The target is a TRASH domain-containing protein from Pirellulaceae.

Target sequence: MLIAALLITATATSVRAQELSEHDKIHVAVQEICPISGQKLGSMGTPLKVKIGEEIVFVCCKGCLKKQVNPTHWATIHNNFAKAQGICPVMENKLSAKAKWTIVDGQIFYVCCPPCTEKIAKDPKAYMKKLDELYLASLKSAQK

Starting binder sequence: QIEEESYPYAKLYFFKHNGIYYVFLSLKDKKGEYYYRFFGSDDEKEARRMFRKFRREMREFLKRLQ

The predicted pose of the binder on its target:
């Protein structure tokens, strides 16, 4: 009689797996690693959204909030962002190895030329949506 | 090939990654909070100029901690 009641209480404790927005899930998947620890995001629980410098990025756990960003991991996540973007969101041409970038509303964007930075700054919500589409397409391509 | 200048409350880095020259400054205040300055450019001369600028900022920060 007592065993059945204990099984019901055990299932309730798994509810706290935290929801990231669809935007956040795409960005976590593209970023892949914590810029502090280098751990794969998600391996230590729900990643935390934080501001580092001018950028909004993800870290693996609360314990990383007291630790210094590793410059090599920082460079790695930016390489991941550039690869997932692949094209200039303004001109829609392929990014070269010498692509420029801009940060708007905490988000890095890679651009083919300096005038593109002004277009993004004038309509950041539209270009954030475009960026999410590019990231998502990149993630789907990598699954195959 | 990371160039590093390190102090108890500040670290300054210069390095190249995938064709981009990065300048990375990390400052730690007396409360233990980290503050960051980042710069990147495909132009090494521009990045070296920014490195010297960040170094001056770092030295001023360290001076104020004394």
């Amino acid at each position: 009689m007592l065993i059945a009641a204990l099984l019901i209480t055990a299932t309730a404790t798994s509810v706290r797996a935290q929801e990231l927005s669809e935007h956040d899930k795409i960005h976590v998947a593209v970023q892949e690693i914590c810029p502090i620890s280098g751990q794969k995001l998600g391996s230590m629980g729900t990643p935390l959204k934080v501001k580092i410098g001018e950028e909004i990025v993800f870290v693996c756990c609360k314990g990383c909030l007291k630790k210094q960003v590793n410059p090599t991991h920082w460079a790695t996540i930016h390489n991941n962002f550039a690869k997932a973007q692949g094209i200039c969101p303004v001109m829609e041409n392929k990014l070269s190895a010498k692509a420029k970038w801009t940060i708007v509303d905490g988000q890095i964007f890679y651009v083919c030329c300096p005038p593109c930075t002004e277009k993004i700054a004038k309509d950041p919500k539209a270009y954030m949506k475009k960026l999410d589409e590019l990231y998502l397409a990149s993630l789907k391509s990598a699954q195959k | 090939q990371i160039e590093e200048e390190s102090y108890p409350y500040a670290k300054l880095y210069f390095f190249k990654h995938n064709g981009i020259y990065y300048v990375f400054l990390s400052l730690k205040d007396k409360k233990g909070e980290y503050y960051y300055r980042f710069f990147g450019s495909d132009d090494e001369k521009e990045a070296r100029r920014m490195f010297r600028k960040f170094r001056r900022e770092m030295r001023e920060f360290l001076k104020r901690l004394q």

All structures and effects on binding described here are a computer model's predictions, not measurements.

## Variant 1: Y34F

What happens when Y34F removes a hydroxyl from the binder's fourth strand?

Result: The swap is predicted to be tolerated, but the starting binder remains the working design. The ring still lies against target K67 and Q68, although it leaves K66, and binder S26 loses its hydrogen bond to target Q68. The hydroxyl appears dispensable.

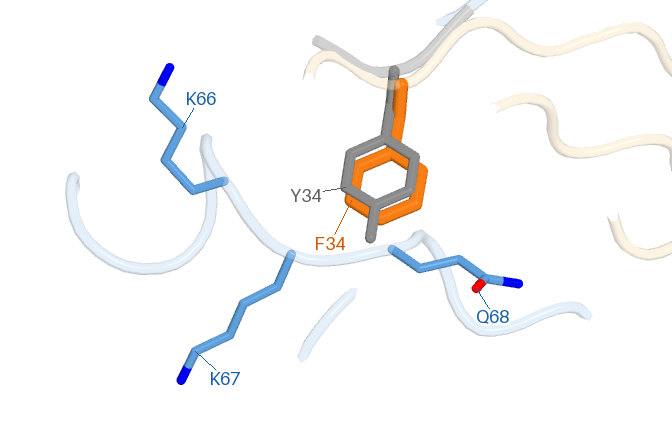
Y34F, with the old side chain in gray, the new one in orange, and target K66, K67 and Q68 in blue. Dashes in these pictures mark polar contacts in a single prediction; the text follows the consensus of the predictions, so the two can differ.

## Variant 2: F15L, Y22F, F38Y

How do F15L, Y22F and F38Y, on binder strands 2, 3 and 4, fare together?

Result: Predicted affinity increases, and all three enter the working design. L15 keeps target P71 but releases A75, while F22 meets target A75 and H78, where Y22 had no lasting contact. Y38 retains target W74, adds W101 and I103, and hydrogen-bonds to E55. Elsewhere, binder N18 reaches target N79, binder D42 hydrogen-bonds to the target's K98 backbone, and binder E46 forms a salt bridge with target K100. This variant alone cannot divide the credit.

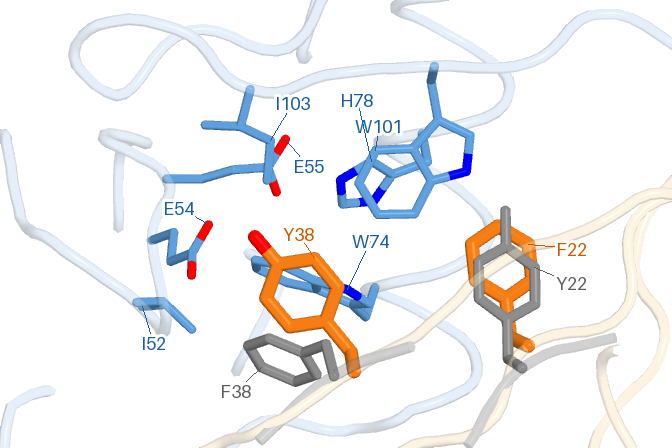
F38Y and Y22F, with target residues including E55, W74, H78, W101 and I103.

## Variant 3: K11Q

On strand 2, K11Q trades a positive charge for a neutral amide. What follows?

Result: The variant ranks lower and is dropped. Q11 hydrogen-bonds to target Q68, which lysine only grazed. The new bond apparently does not compensate for losing lysine's charge or reach.

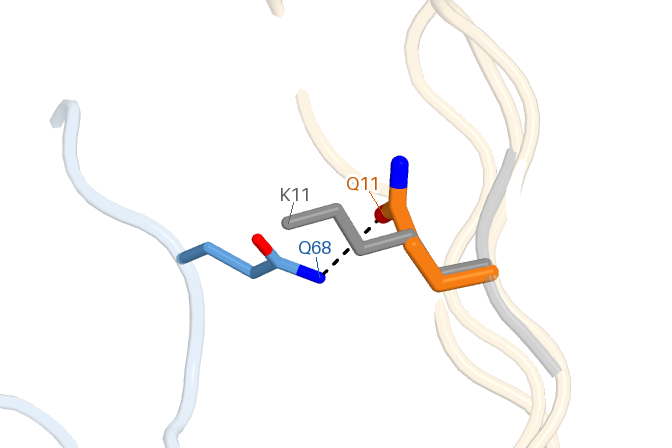
K11Q beside target Q68.

## Variant 4: F24M

What does F24M do by replacing a ring on strand 3 with a flexible chain?

Result: It brings a predicted gain and joins the working design. M24 covers the same target residues, V69, P71 and W74, and may mould to this nonpolar patch better than a rigid ring. Binder K11 now rests on target Q68, while binder D42 loses its hydrogen bond to target K98.

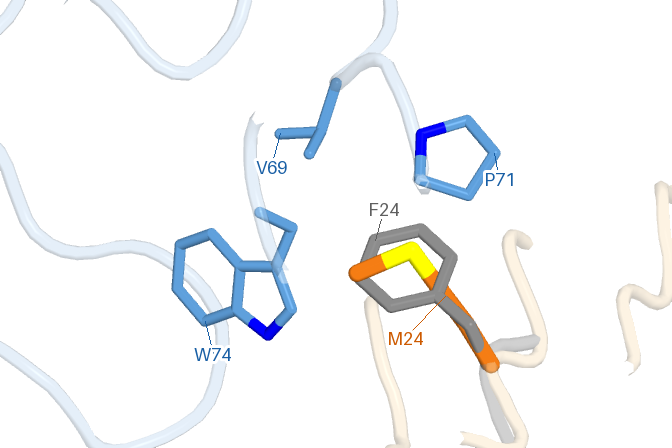
F24M with target V69, P71 and W74.

## Variant 5: K11L

How does the binder respond when K11L makes position 11 nonpolar?

Result: Predicted affinity decreases sharply, so K11 stays. Lysine lay against target Q68, but this variant cannot be reliably placed on the target. Both glutamine and leucine fall short, suggesting that a long, charged side chain matters here.

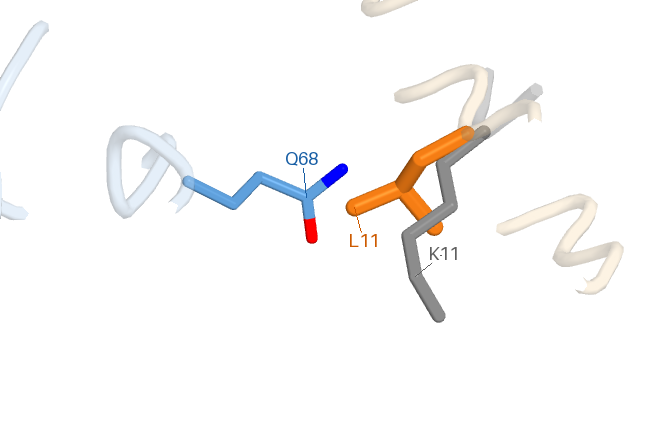
K11L near target Q68.

## Variant 6: L15F

L15F restores the original ring on strand 2. Where does it rank?

Result: It ranks far lower, and L15 is kept. F15 touches target A75 as well as P71, but binder H17, N18 and F22 lose target T76, N79 and H78, respectively. The larger ring may hold its neighbours away from the target helix.

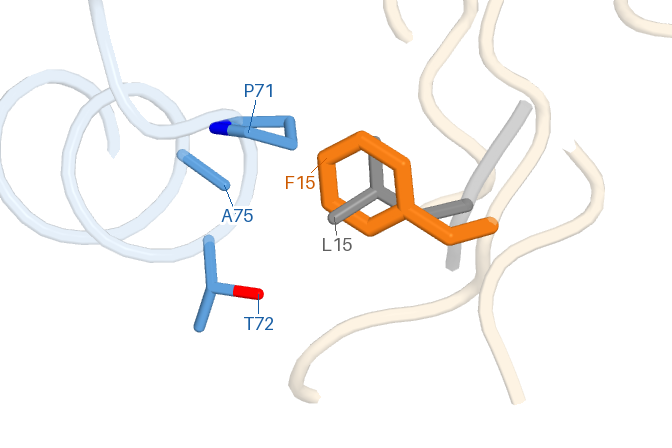
L15F with target P71, T72 and A75.

## Variant 7: I20Q, F22L, Y36F

What comes of combining I20Q and F22L on strand 3 with Y36F on strand 4?

Result: A large predicted loss rules out the set, and its placement is uncertain. Previously, I20 brushed target A97, F22 met target A75 and H78, and Y36 lay on target I52 and V69. Phenylalanine cannot make Y36's hydrogen bond to the V69 backbone, which may contribute, though any of the swaps could be responsible.

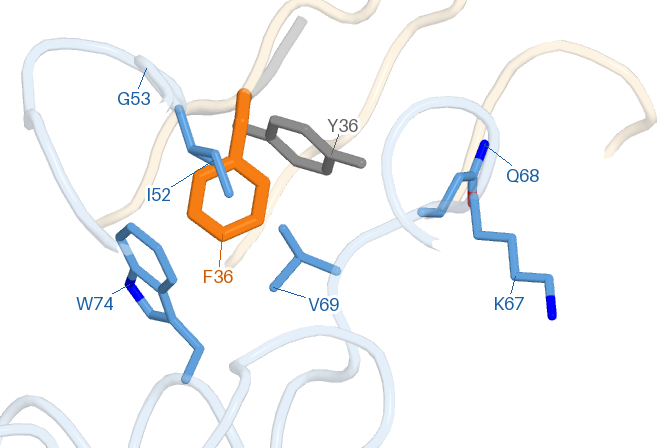
Y36F amid target residues including I52, Q68 and V69.

## Variant 8: Y13E

What is the effect of Y13E, which puts an acid on strand 2?

Result: Predicted affinity is lower, so Y13 remains. E13 still touches target P71, but binder K11, N18 and D42 lose target Q68, N79 and A97, respectively. A charged group is probably a poorer partner for proline than an aromatic face.

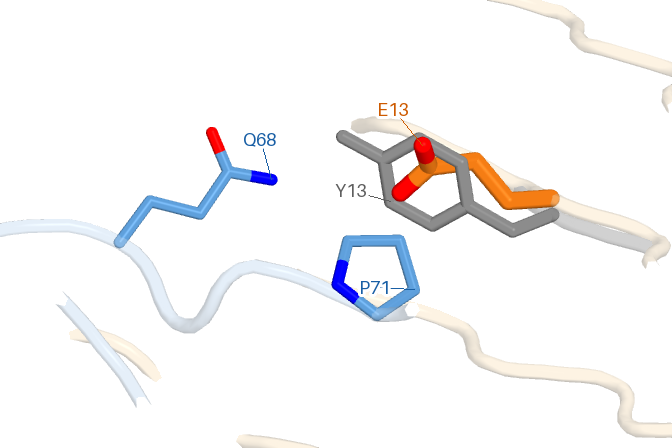
Y13E with target Q68 and P71.

## Variant 9: M24V

Valine generally suits strands. How does M24V fare?

Result: The swap is predicted to be severely damaging and is discarded. No dependable bound structure emerges. Short, branched valine may be unable to span target V69, P71 and W74 as methionine does.

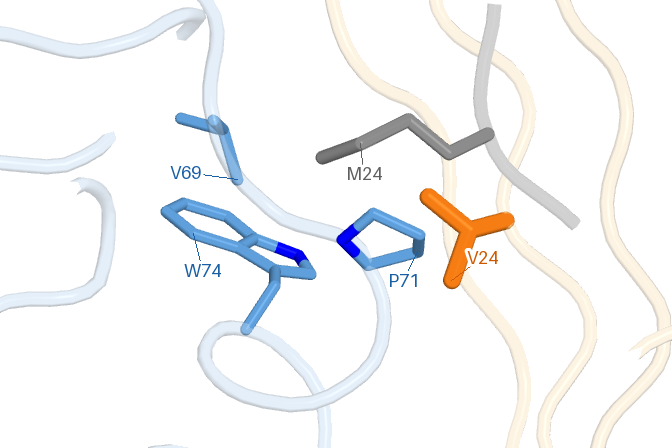
M24V near target V69, P71 and W74.

## Variant 10: F22L

What does F22L do on its own?

Result: It ranks lower, and F22 stays. Leucine keeps target A75 but exchanges H78 for W74, and binder D42 gains a salt bridge with target K100. These new contacts seem not to make up for the flat ring.

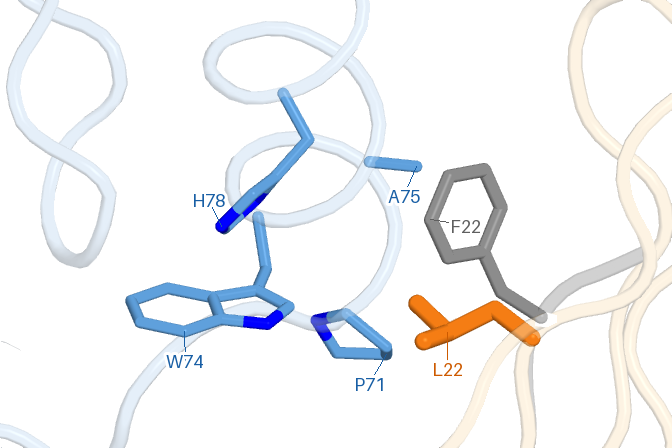
F22L with target P71, W74, A75 and H78.

## Variant 11: F22Y

And what if F22Y returns tyrosine to that position?

Result: Predicted affinity is about the same, and the working design keeps F22. Y22 touches target A75 but not H78. Since leucine also loses H78 and fares worse, the aromatic ring probably matters more than that particular contact.

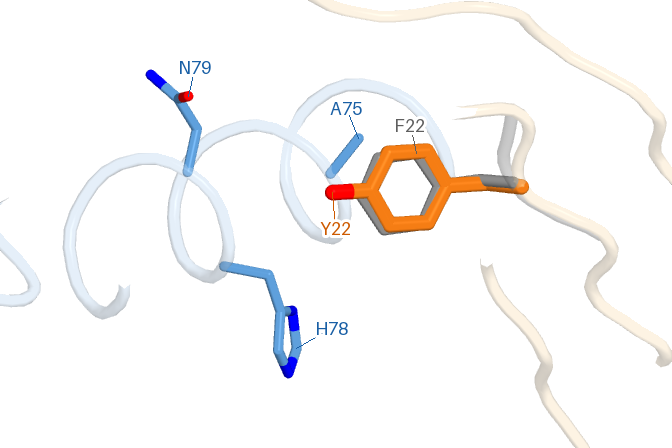
F22Y beside target A75, H78 and N79.

## Variant 12: I2M, S26K, Y38K

What happens with I2M in a loop, S26K on strand 3 and Y38K on strand 4?

Result: The variant ranks far lower and is set aside, with no trustworthy binding arrangement. Before the swaps, I2 touched target P71, S26 hydrogen-bonded to target Q68, and Y38 met target E55, W74, W101 and I103. Burying two lysines could be costly, but no swap is tested separately.

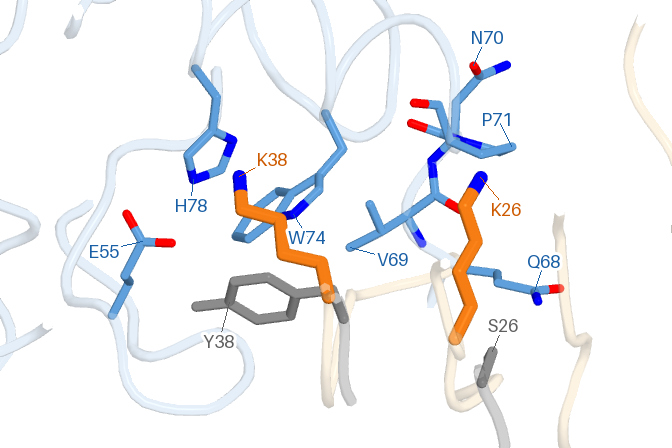
Y38K and S26K laid onto the earlier design's pose, with target residues including E55, Q68 and W74.

## Variant 13: Y34L

Y34L exchanges a strand 4 ring for a branched chain. How does it compare?

Result: Predicted affinity is much lower, so Y34 is retained. Leucine keeps target Q68 but loses K67, and binder Y38 no longer packs against target E55. Given that phenylalanine is tolerated, a broad ring seems necessary to cover both K67 and Q68.

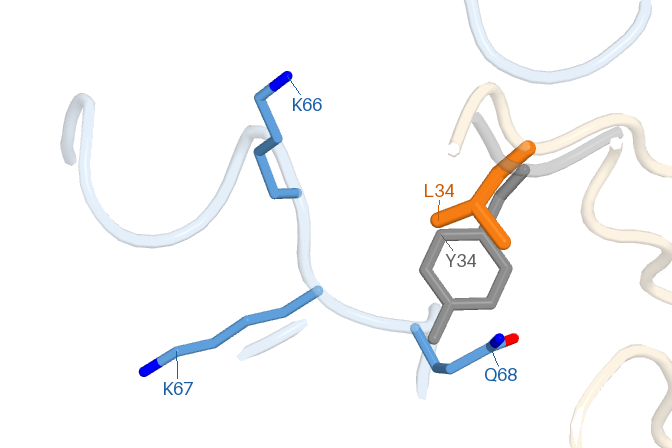
Y34L with target K66, K67 and Q68.

## Variant 14: L15V, Y34D, G40N

How does L15V on strand 2 combine with Y34D and G40N on strand 4?

Result: The predicted loss is large, and none is kept. L15 had rested on target P71, Y34 on target K67 and Q68, and G40 had skimmed target W101, but the new contacts are uncertain. Losing the ring at 34 is a plausible cause, given Y34L, though the other swaps may share the blame.

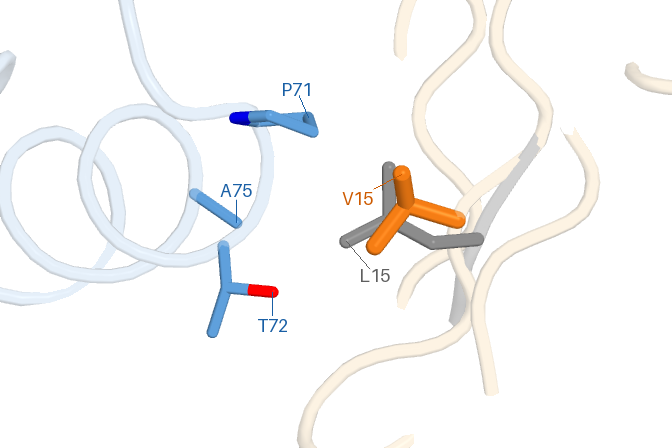
L15V near target P71, T72 and A75.

## Variant 15: Y38F

What follows when Y38F restores the starting residue on strand 4?

Result: The swap is predicted to be advantageous and enters the working design. F38 keeps target W74 and meets I52 and G53, giving up W101, I103 and the hydrogen bond to E55. Binder M24 exchanges target W74 for Q68, which binder K11 releases. The ring may sit better without its hydroxyl, suggesting that variant 2 gained despite F38Y.

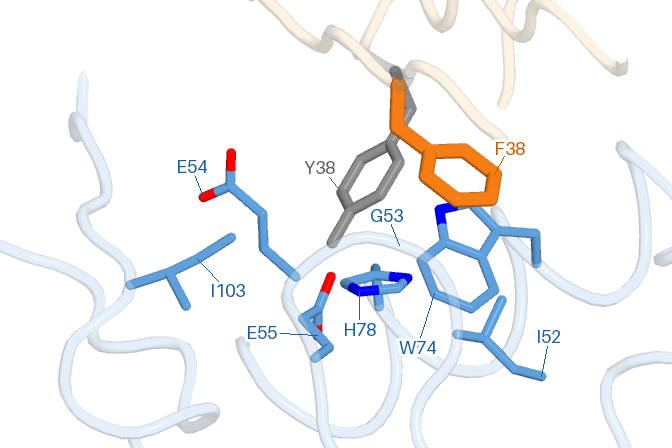
Y38F among target residues including I52, G53, E55 and W74.

## Variant 16: E33N

What does removing a negative charge from strand 4 with E33N do?

Result: The ranking is essentially unchanged, and E33 stays. Neither side chain has a persistent contact with the target. Binder H17 gains a hydrogen bond to target T76, with no evident benefit.

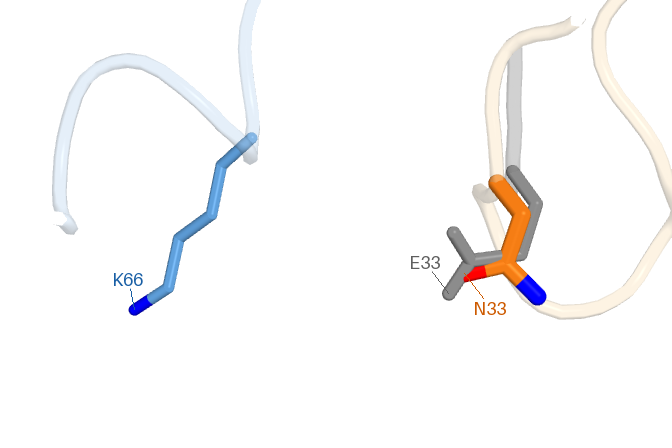
E33N with target K66.

## Variant 17: L15F

With F38 now in place, how does L15F fare?

Result: Predicted affinity again decreases steeply, so L15 remains. F15 adds target A75 to P71, while binder H17, N18 and F22 again lose target T76, N79 and H78. The apparent crowding occurs with either ring at position 38.

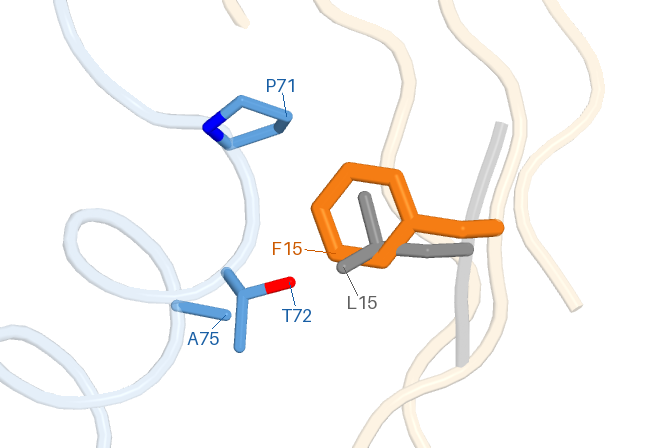
L15F beside target P71, T72 and A75.

## Variant 18: H17F, M24F, R55K

What is the joint effect of H17F on strand 2, M24F on strand 3 and R55K in the binder's helix?

Result: The variant ranks far lower and is not adopted. F17 adds target N79 to A75 and T76, while F24 keeps target P71 and trades Q68 and V69 for W74. Position 55 has no stable target contact either way. Variant 4 makes M24F a suspect, but its share here is unknown.

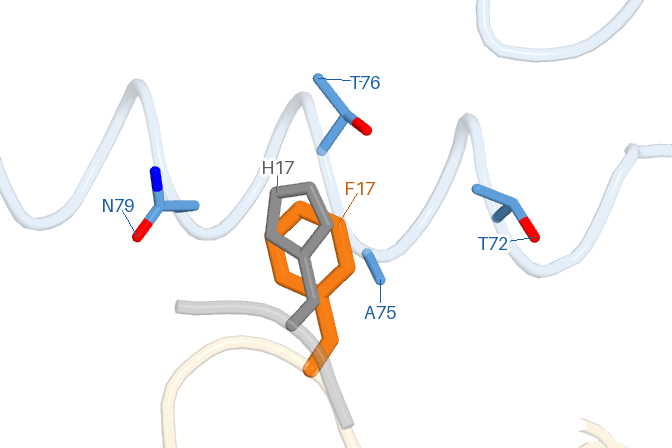
H17F with target T72, A75, T76 and N79.

## What the predictions favor

The best design is variant 15, which carries F15L, Y22F and F24M and ranks far higher than the start.

Final binder sequence: QIEEESYPYAKLYFLKHNGIYFVMLSLKDKKGEYYYRFFGSDDEKEARRMFRKFRREMREFLKRLQ

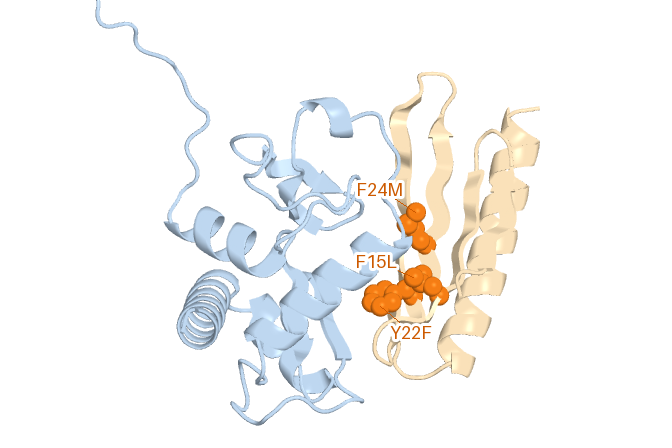
The whole final complex, with the target pale blue, the binder pale orange, and side chains that differ from the start as orange spheres.

The predictions favor a largely nonpolar binder sheet over target I52, V69, P71, W74 and A75. On the binder, that means leucine at 15, flexible methionine at 24, an aromatic ring at 22 and phenylalanine at 38. Binder Y13 covers target P71, and a ring at binder position 34 covers target K67 and Q68.

Modelled hydrogen bonds surround this patch, from binder Y13 and S26 to target Q68, binder Y36 to the target's V69 backbone, and binder N18 to target N79, although their individual worth is not established. Lysine is preferred at binder position 11, even though it ends without a steady contact.

On the binder, the predictions disfavor phenylalanine at 15, valine or phenylalanine at 24, leucine at 22 or 34, glutamate at 13, and glutamine or leucine at 11. Overall, they favor side chains that fit alongside their neighbours over those that simply add a contact or hydrogen bond.